The target is an EthD domain-containing protein from bacteria: MVKLIFCLRRKPGMSPQDFRDYWANHHAPLVQKHARALGIQRYVQSYTLPSSGFSRIADARGAPEAFDGVAELWFTSTSDMKERGATEEGRAAGRALLEDEARFIDLARSPLWISEEKEFL

The starting binder is a nanobody, numbered sequentially along its chain: EVQLVESGGGTVQPGGSLRLSCEVSGTTGSIAAMGWDRQAPGKQRELVATIFSGGSIVYADSVKGRFAISRDKDKNTVYLEMNNLKPEDTAVYYCDVRERDSSGKVSERSWGQGTQVTVSS

The predicted pose of the binder on its target:
């Protein structure tokens, strides 16, 4: 299993609530629609909570500004991702997702990368 | 029971304009989002525009710069100004609404019956 991590910043001018609503209610169904074509095994959205009482944890570490949320997507392997992404259906699915992301995500400030996991608990 | 009544559809020549409206009644929660989707013959329903309670607006790429969504909060009415209409804009246009309950949970979309827009020479 490999995981794509996507740390999201909302587009300028979009409120945190409107961003969360679009992401959960408009974008997520599109991810679900294309999950099989792209080989997505699991999809999780993590919504950044208001930092009431928790800003000290970040401050103690000198942490930079939090993202508005984190998307996590699991795949069988990087080879399967590449193979499925190269099919006609996979390319169309990838374009559809990117187009929708550009509607609510500040893509230039939203890093993403592929990871391996090791569970310790 | 949420009821949505669309109006303003019709037949216009390419380059023409139409204004759709949708009156929403019977809501039990607050309005989280209002919008328009469309469905052309033989195609899947697709996003046109959404306006969120925070004022954020999202458009499909194909209509950006030509269509404008707005709402009248006093009347719970959403509008779609459609300018420079093209034959590919021919579709049934559906109004939708999502409510937010007292716990903050956003509902599934409630849909109108649809109004036909036809753009032909």
């Amino acid at each position: 299993m490999v995981k794509l991590i996507f740390c999201l910043r909302r587009k300028p001018g979009m409120s945190p609530q409107d961003f969360r609503d679009y992401w959960a209610n408009h974008h997520a169904p599109l991810v679900q629609k294309h999950a099989r074509a792209l080989g997505i095994q699991r999809y999780v959205q993590s919504y950044t909570l208001p930092s009431s009482g928790f800003s000290r944890i970040a401050d103690a570490r000198g942490a930079p500004e939090a993202f508005d949320g984190v998307a996590e997507l699991w795949f069988t392997s990087t080879s399967d991702m590449k193979e499925r992404g190269a099919t006609e259906e996979g390319r169309a699915a990838g374009r559809a997702l990117l187009e929708d992301e550009a509607r609510f995500i500040d893509l230039a400030r939203s890093p993403l990368w592929i990871s391996e996991e090791k569970e310790f608990l | 029971e949420v009821q949505l009544v669309e109006s303003g559809g019709g037949t216009v020549q390419p380059g023409g304009s139409l204004r759709l409206s949708c009156e929403v009644s019977g809501t039990t929660g607050s309005i989280a989002a209002m919008g328009w989707d469309r469905q052309a013959p033989g195609k899947q329903r697709e996003l046109v525009a959404t306006i969120f309670s925070g004022g954020s607006i999202v458009y499909a790429d194909s209509v950006k710069g030509r269509f404008a969504i707005s709402r009248d909060k006093d009347k719970n009415t959403v509008y779609l100004e459609m300018n420079n209409l093209k034959p590919e804009d021919t579709a049934v246009y559906y109004c939708d609404v999502r409510e937010r309950d007292s716990s903050g949970k956003v509902s599934e979309r409630s849909w109108g019956q649809g109004t036909q827009v036809t753009v032909s020479s």

The site is a largely helical patch of the target, including Asp18, Asp21, Tyr22, Asn25, His26 and Arg103, bordered by a loop carrying Met14 and Ser15. The nanobody meets it mainly through its CDR2 and CDR3 loops. All structures here are computed, and so is every verdict on whether a mutation helps or harms binding.

## Round 1: G55Y and S56H

In CDR2, Gly55 only grazes the target's Asp18, while Ser56 touches the target's Met14 and hydrogen-bonds to Asp18 and the Ser15 backbone. What happens when both gain rings?

The variant ranks far worse than the starting design, and no reliable pose emerges. Crowding or the loss of serine's hydroxyl could be responsible.

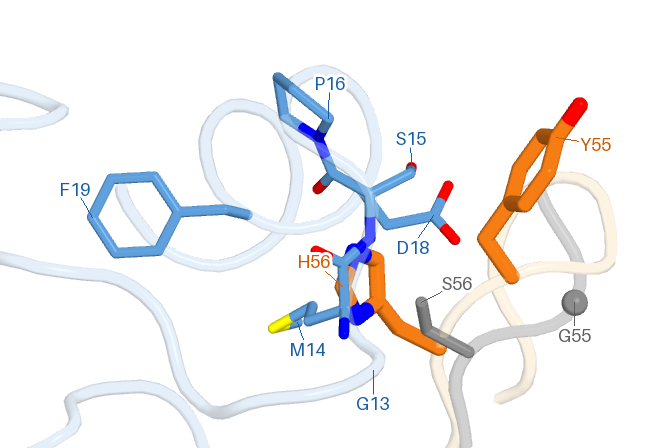
G55Y and S56H laid onto the earlier pose near the target's Met14, Ser15 and Asp18, with old side chains gray, new ones orange and target residues blue. Each close-up shows one of several predicted models, with close polar atoms joined by dashes; the text goes by what most predictions agree on, which may be fewer bonds.

## Round 2: G54L

Gly54 in CDR2 hydrogen-bonds through its backbone to the target's Asp18. Can leucine do the same job?

Predicted binding is far weaker, and the complex cannot be modelled with confidence. Glycine adopts backbone angles that other residues find costly, so this turn may depend on it.

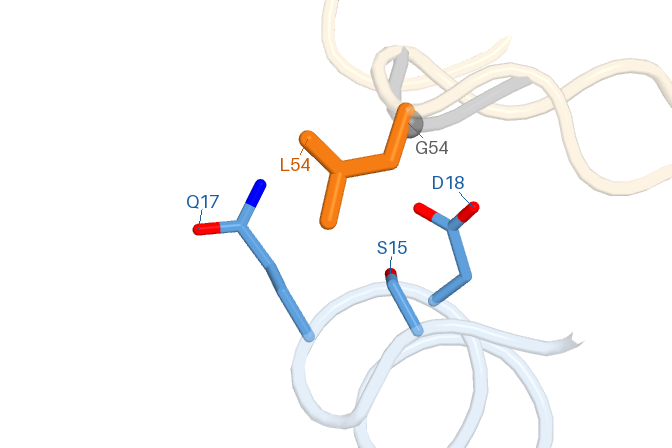
G54L laid onto the earlier pose beside the target's Ser15, Gln17 and Asp18.

## Round 3: G54K and S56N

Gly54 and Ser56 both bond to the target's acidic Asp18. Do a positive lysine and a polar asparagine suit it better?

This pair scores far below the starting design, with no dependable pose. Any charge attraction seems insufficient to make up for disturbing the turn.

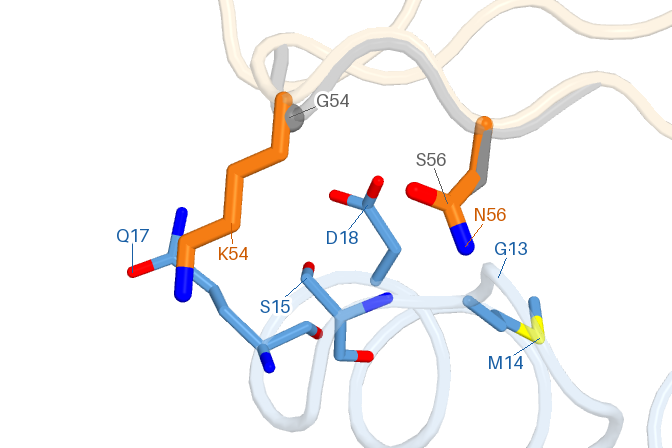
G54K and S56N laid onto the earlier pose near the target's Met14, Ser15 and Asp18.

## Round 4: V58W

Val58 in CDR2 rests against the target's Tyr22 and Arg103. Is tryptophan's broad ring an asset here?

The mutation is expected to reduce affinity. The pose is uncertain, but the ring may be too bulky for the space.

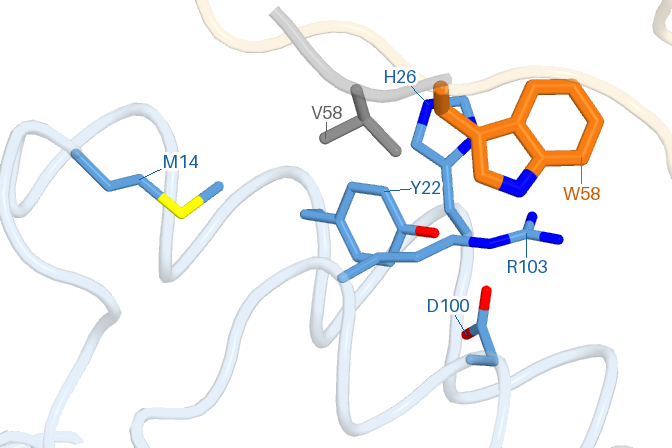
V58W near the target's Tyr22 and Arg103.

## Round 5: F52L and Y59E

In CDR2, Phe52 lies against the target's Asp18, Asp21, Tyr22 and His26, while Tyr59 only brushes its Arg103. What does giving up both rings do?

The variant ranks far better and becomes the current lead, carrying both mutations forward. Leu52 keeps the contacts with Asp18 and Tyr22, and Glu59 still hardly reaches Arg103. Leucine may fit more easily, or glutamate may attract the arginine from a distance, but the contacts do not explain the gain.

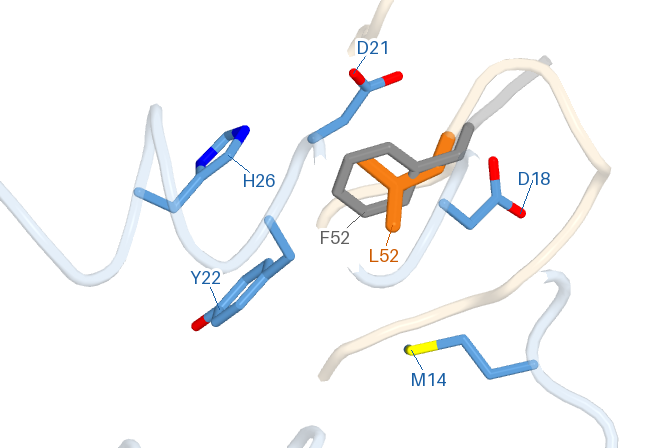
F52L among the target's Asp18, Asp21, Tyr22 and His26.

## Round 6: S56H and V106Q

Ser56 still touches the target's Met14 and bonds to its Asp18, and Val106 in CDR3 leans on the target's Asn25. How do larger polar side chains fare?

They score far below the current lead and leave the pose unresolved. His56 has now appeared in two large losses, though never alone.

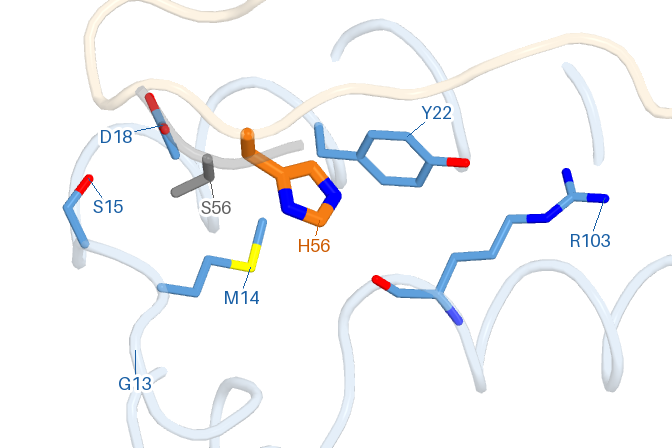
S56H near the target's Met14, Ser15 and Asp18.

## Round 7: L52F and I57A

Leu52 contacts the target's Asp18 and Tyr22, while Ile57 in CDR2 has no lasting contact with the target. What if phenylalanine returns and the isoleucine is trimmed?

The design is predicted to bind far more weakly, without a trustworthy pose. Either the ring fits this setting poorly or Ile57 helps support the loop; the pair cannot tell us which.

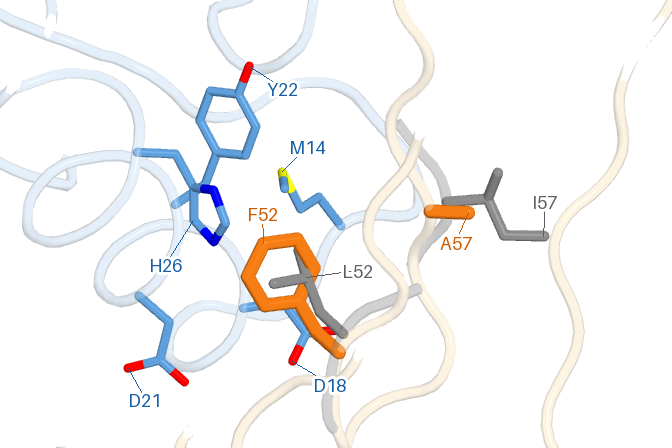
L52F and I57A, with the target's Asp18, Asp21, Tyr22 and His26.

## Round 8: S53H and S56M

Ser53 in CDR2 now only skims the target's Gln17, Asp18 and Asp21, and Ser56 meets its Met14 and Asp18. Does a longer reach pay?

The variant ranks worse. His53 bonds to Gln17 and, through its backbone, to Asp18, and Met56 extends to the target's Tyr22. However, the side-chain hydrogen bond from position 56 to Asp18 is gone, which may outweigh the additions.

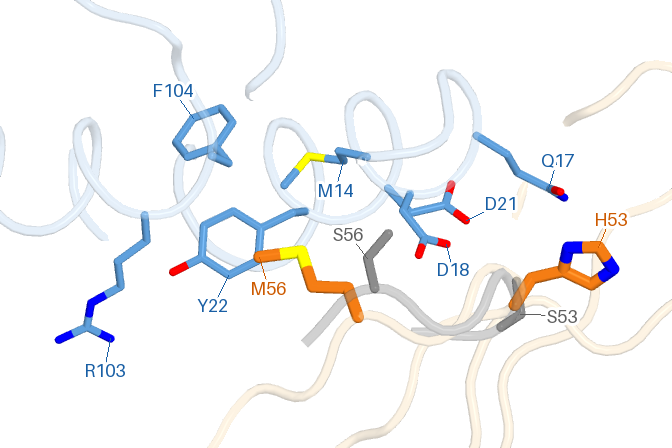
S53H and S56M near the target's Met14, Gln17, Asp18 and Tyr22.

## Round 9: S53V

Ser53 sits at the fringe of the target's Gln17, Asp18 and Asp21. Is a small hydrophobic residue a good substitute?

Predicted affinity falls. Val53 makes only glancing contact with the two aspartates, so the contacts reveal little. A small polar residue may be more comfortable beside these charges.

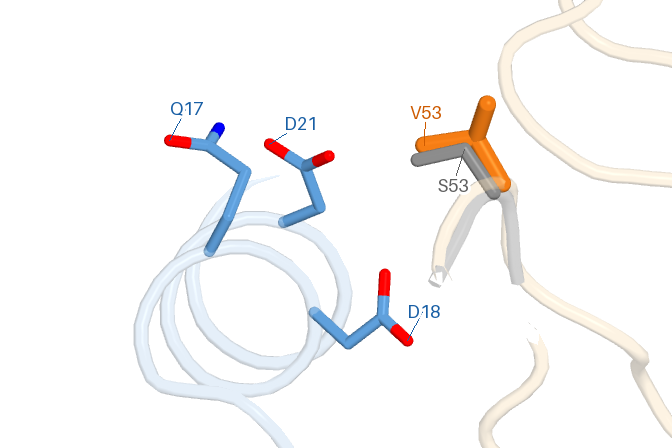
S53V beside the target's Gln17, Asp18 and Asp21.

## Round 10: R98Q

Arg98 in CDR3 lies along the target's Asn25 and bonds to its backbone. What comes of a shorter, neutral side chain?

The design is predicted to bind more tightly and becomes the current lead. Gln98 hydrogen-bonds to the target's His26 instead, and the binder's Leu52 picks up the target's Asp21. Glutamine's amide probably has a suitable reach for the histidine, and since the mutation stands alone, it earns the credit.

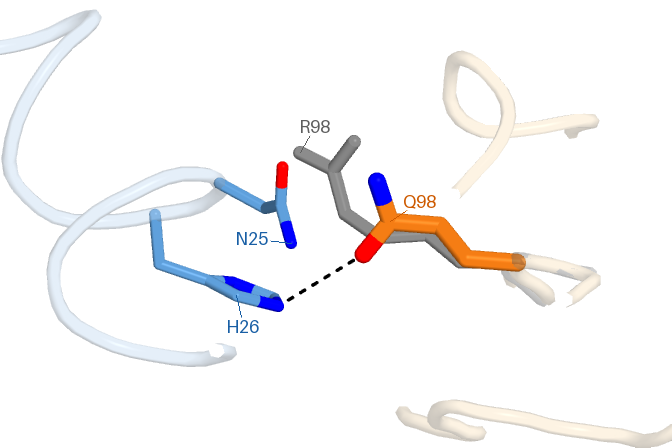
R98Q beside the target's Asn25 and His26.

## Round 11: L52H and R100L

Leu52 touches the target's Asp18, Asp21 and Tyr22. Arg100 in CDR3 contacts the target's Gln17 and forms a salt bridge with Asp21. Can histidine and leucine stand in?

The result ranks far worse, and its placement is uncertain. Leucine cannot form the salt bridge, a likely cost, though His52 may contribute too.

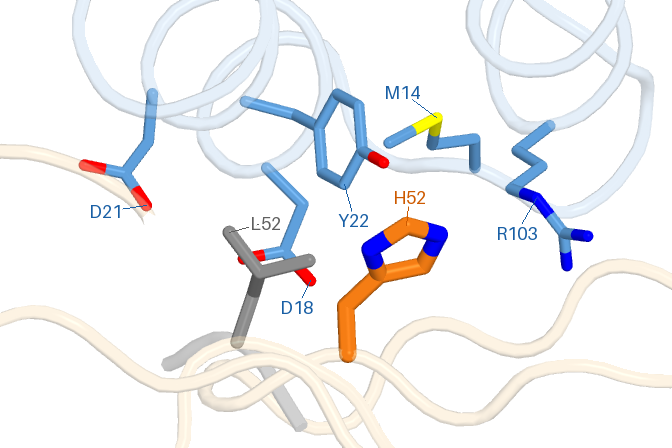
L52H near the target's Asp18, Asp21 and Tyr22.

## Round 12: G55Y and V106H

In the current lead, Gly55 bonds through its backbone to the target's Asp18, and Val106 touches the target's Asn25. Are rings welcome at these positions?

Affinity is expected to drop sharply. His106 hydrogen-bonds to the target's Asp21 and Asn25, but Tyr55 loses the Asp18 bond and the binder's Gln98 lets go of the target's His26. The new bonds apparently do not replace the old ones.

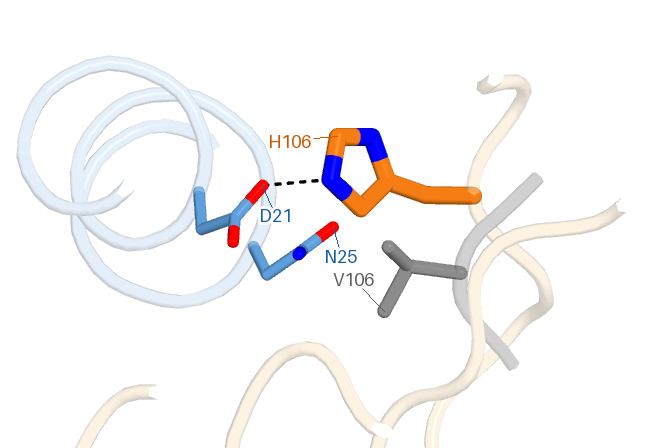
V106H beside the target's Asp21 and Asn25.

## Round 13: A33F and R100P

Ala33 in CDR1 scarcely reaches the target's His26, while Arg100 pairs with its Asp21. How does a phenylalanine at one and a proline at the other work out?

The variant scores far below the current lead. Phe33 settles against the target's Asn25 and His26, but Pro100 holds no steady contact, and the binder's Gln98 again loses His26. The missing polar links probably matter more than the added packing.

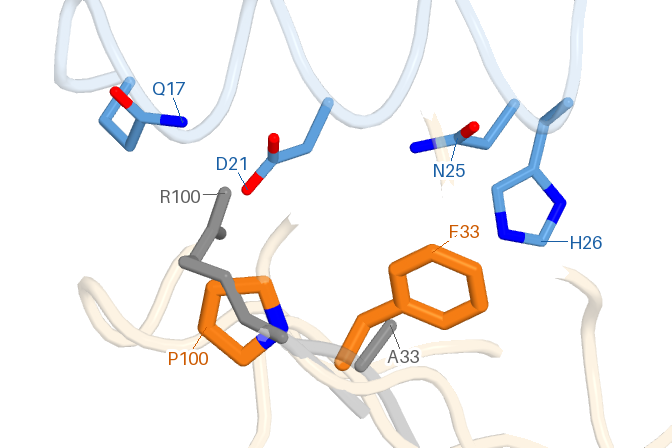
A33F and R100P, with the target's Gln17, Asp21, Asn25 and His26.

## Round 14: G55Q and S56D

Gly55 and Ser56 both hydrogen-bond to the target's Asp18. Can glutamine and aspartate build on that?

The pair is predicted to bind worse. Asp56 gains bonds to the target's Ser15 but places a negative charge close to Asp18, and Gln55 loses its backbone bond. Repulsion and a disturbed turn are both plausible causes.

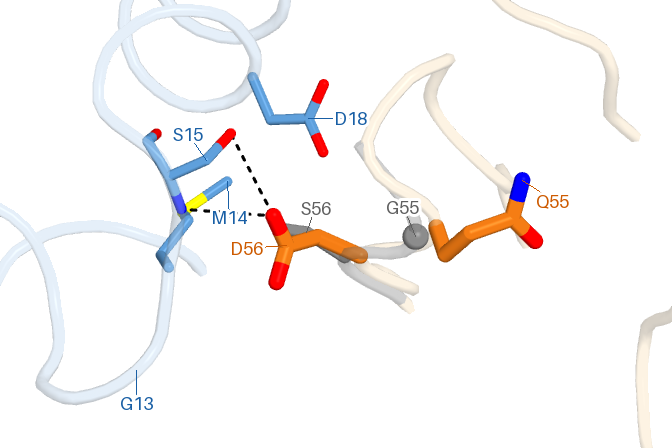
G55Q and S56D near the target's Met14, Ser15 and Asp18.

## Round 15: G54Y and V106L

Gly54 offers its backbone to the target's Asp18, and Val106 rests on the target's Asn25. Does more surface at both positions help?

This variant ranks far worse. Tyr54 keeps the backbone bond and adds contacts with the target's Ser15 and Gln17, and Leu106 touches its Asp21 and Asn25, but the binder's Gln98 switches from the target's His26 to Asn25. Given round 2, replacing Gly54 is the likelier cause.

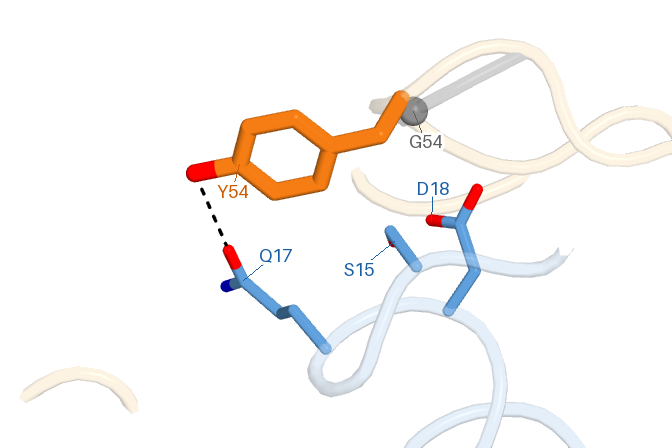
G54Y beside the target's Ser15, Gln17 and Asp18.

## Round 16: L52Y and V106L

Leu52 contacts the target's Asp18, Asp21 and Tyr22, and Val106 its Asn25. What do tyrosine and leucine do together?

They are expected to enhance affinity, and both are kept. The nanobody shifts: Tyr52 lies against the target's Met14 and Tyr22, while Leu106 meets its Tyr22 and His26 and forms a backbone-to-backbone bond with Asn25.

The binder's Asp37 gains a salt bridge with the target's Arg103, and Ser56 bonds to the target's Ser15. In exchange, the binder's Gln44, Leu47 and Gly54 lose their links to the target's Lys33, Arg103 and Asp18, respectively. Better packing around Tyr22 may explain the gain, but neither mutation can be credited alone.

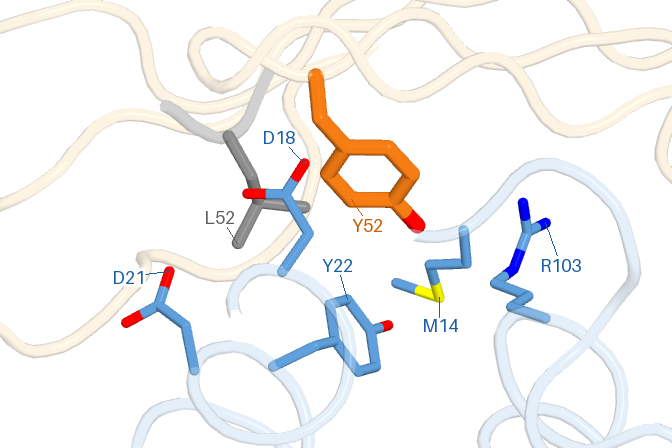
L52Y near the target's Met14, Asp18 and Tyr22.

## What this target favors

The best design carries F52Y, Y59E, R98Q and V106L. It ranks far better than the start, with a moderately confident predicted interface: EVQLVESGGGTVQPGGSLRLSCEVSGTTGSIAAMGWDRQAPGKQRELVATIYSGGSIVEADSVKGRFAISRDKDKNTVYLEMNNLKPEDTAVYYCDVQERDSSGKLSERSWGQGTQVTVSS

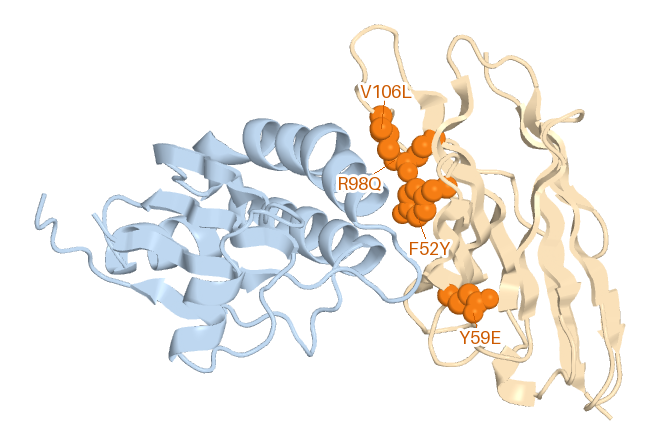
The final complex, with the target pale blue, the binder pale orange and side chains changed from the start as orange spheres.

The predictions favor hydrophobic packing around the target's Met14 and Tyr22, supplied by the binder's Tyr52 and Leu106, with Val58 against the target's Lys11 and Met14. Around this they favor well-matched polar partners: a small hydroxyl at binder position 56 for the target's Ser15 and Asp18, a neutral amide at 98 for His26, a positive charge at 100 for Asp21, and an acid at 37 for Arg103. The binder's Ile57 adds a backbone bond to the target's Gly13, and Arg109 bonds to Tyr22, although its charge sits close to Arg103.

They also favor a compact CDR2 turn. Every variant that replaces Ser53, Gly54, Gly55 or Ser56 ranks worse, though only positions 53 and 54 are tested alone. Avoid bulk in that turn, tryptophan at 58, negative charge beside the target's Asp18, and extra contacts that come at the cost of the links to its Asp21 and His26.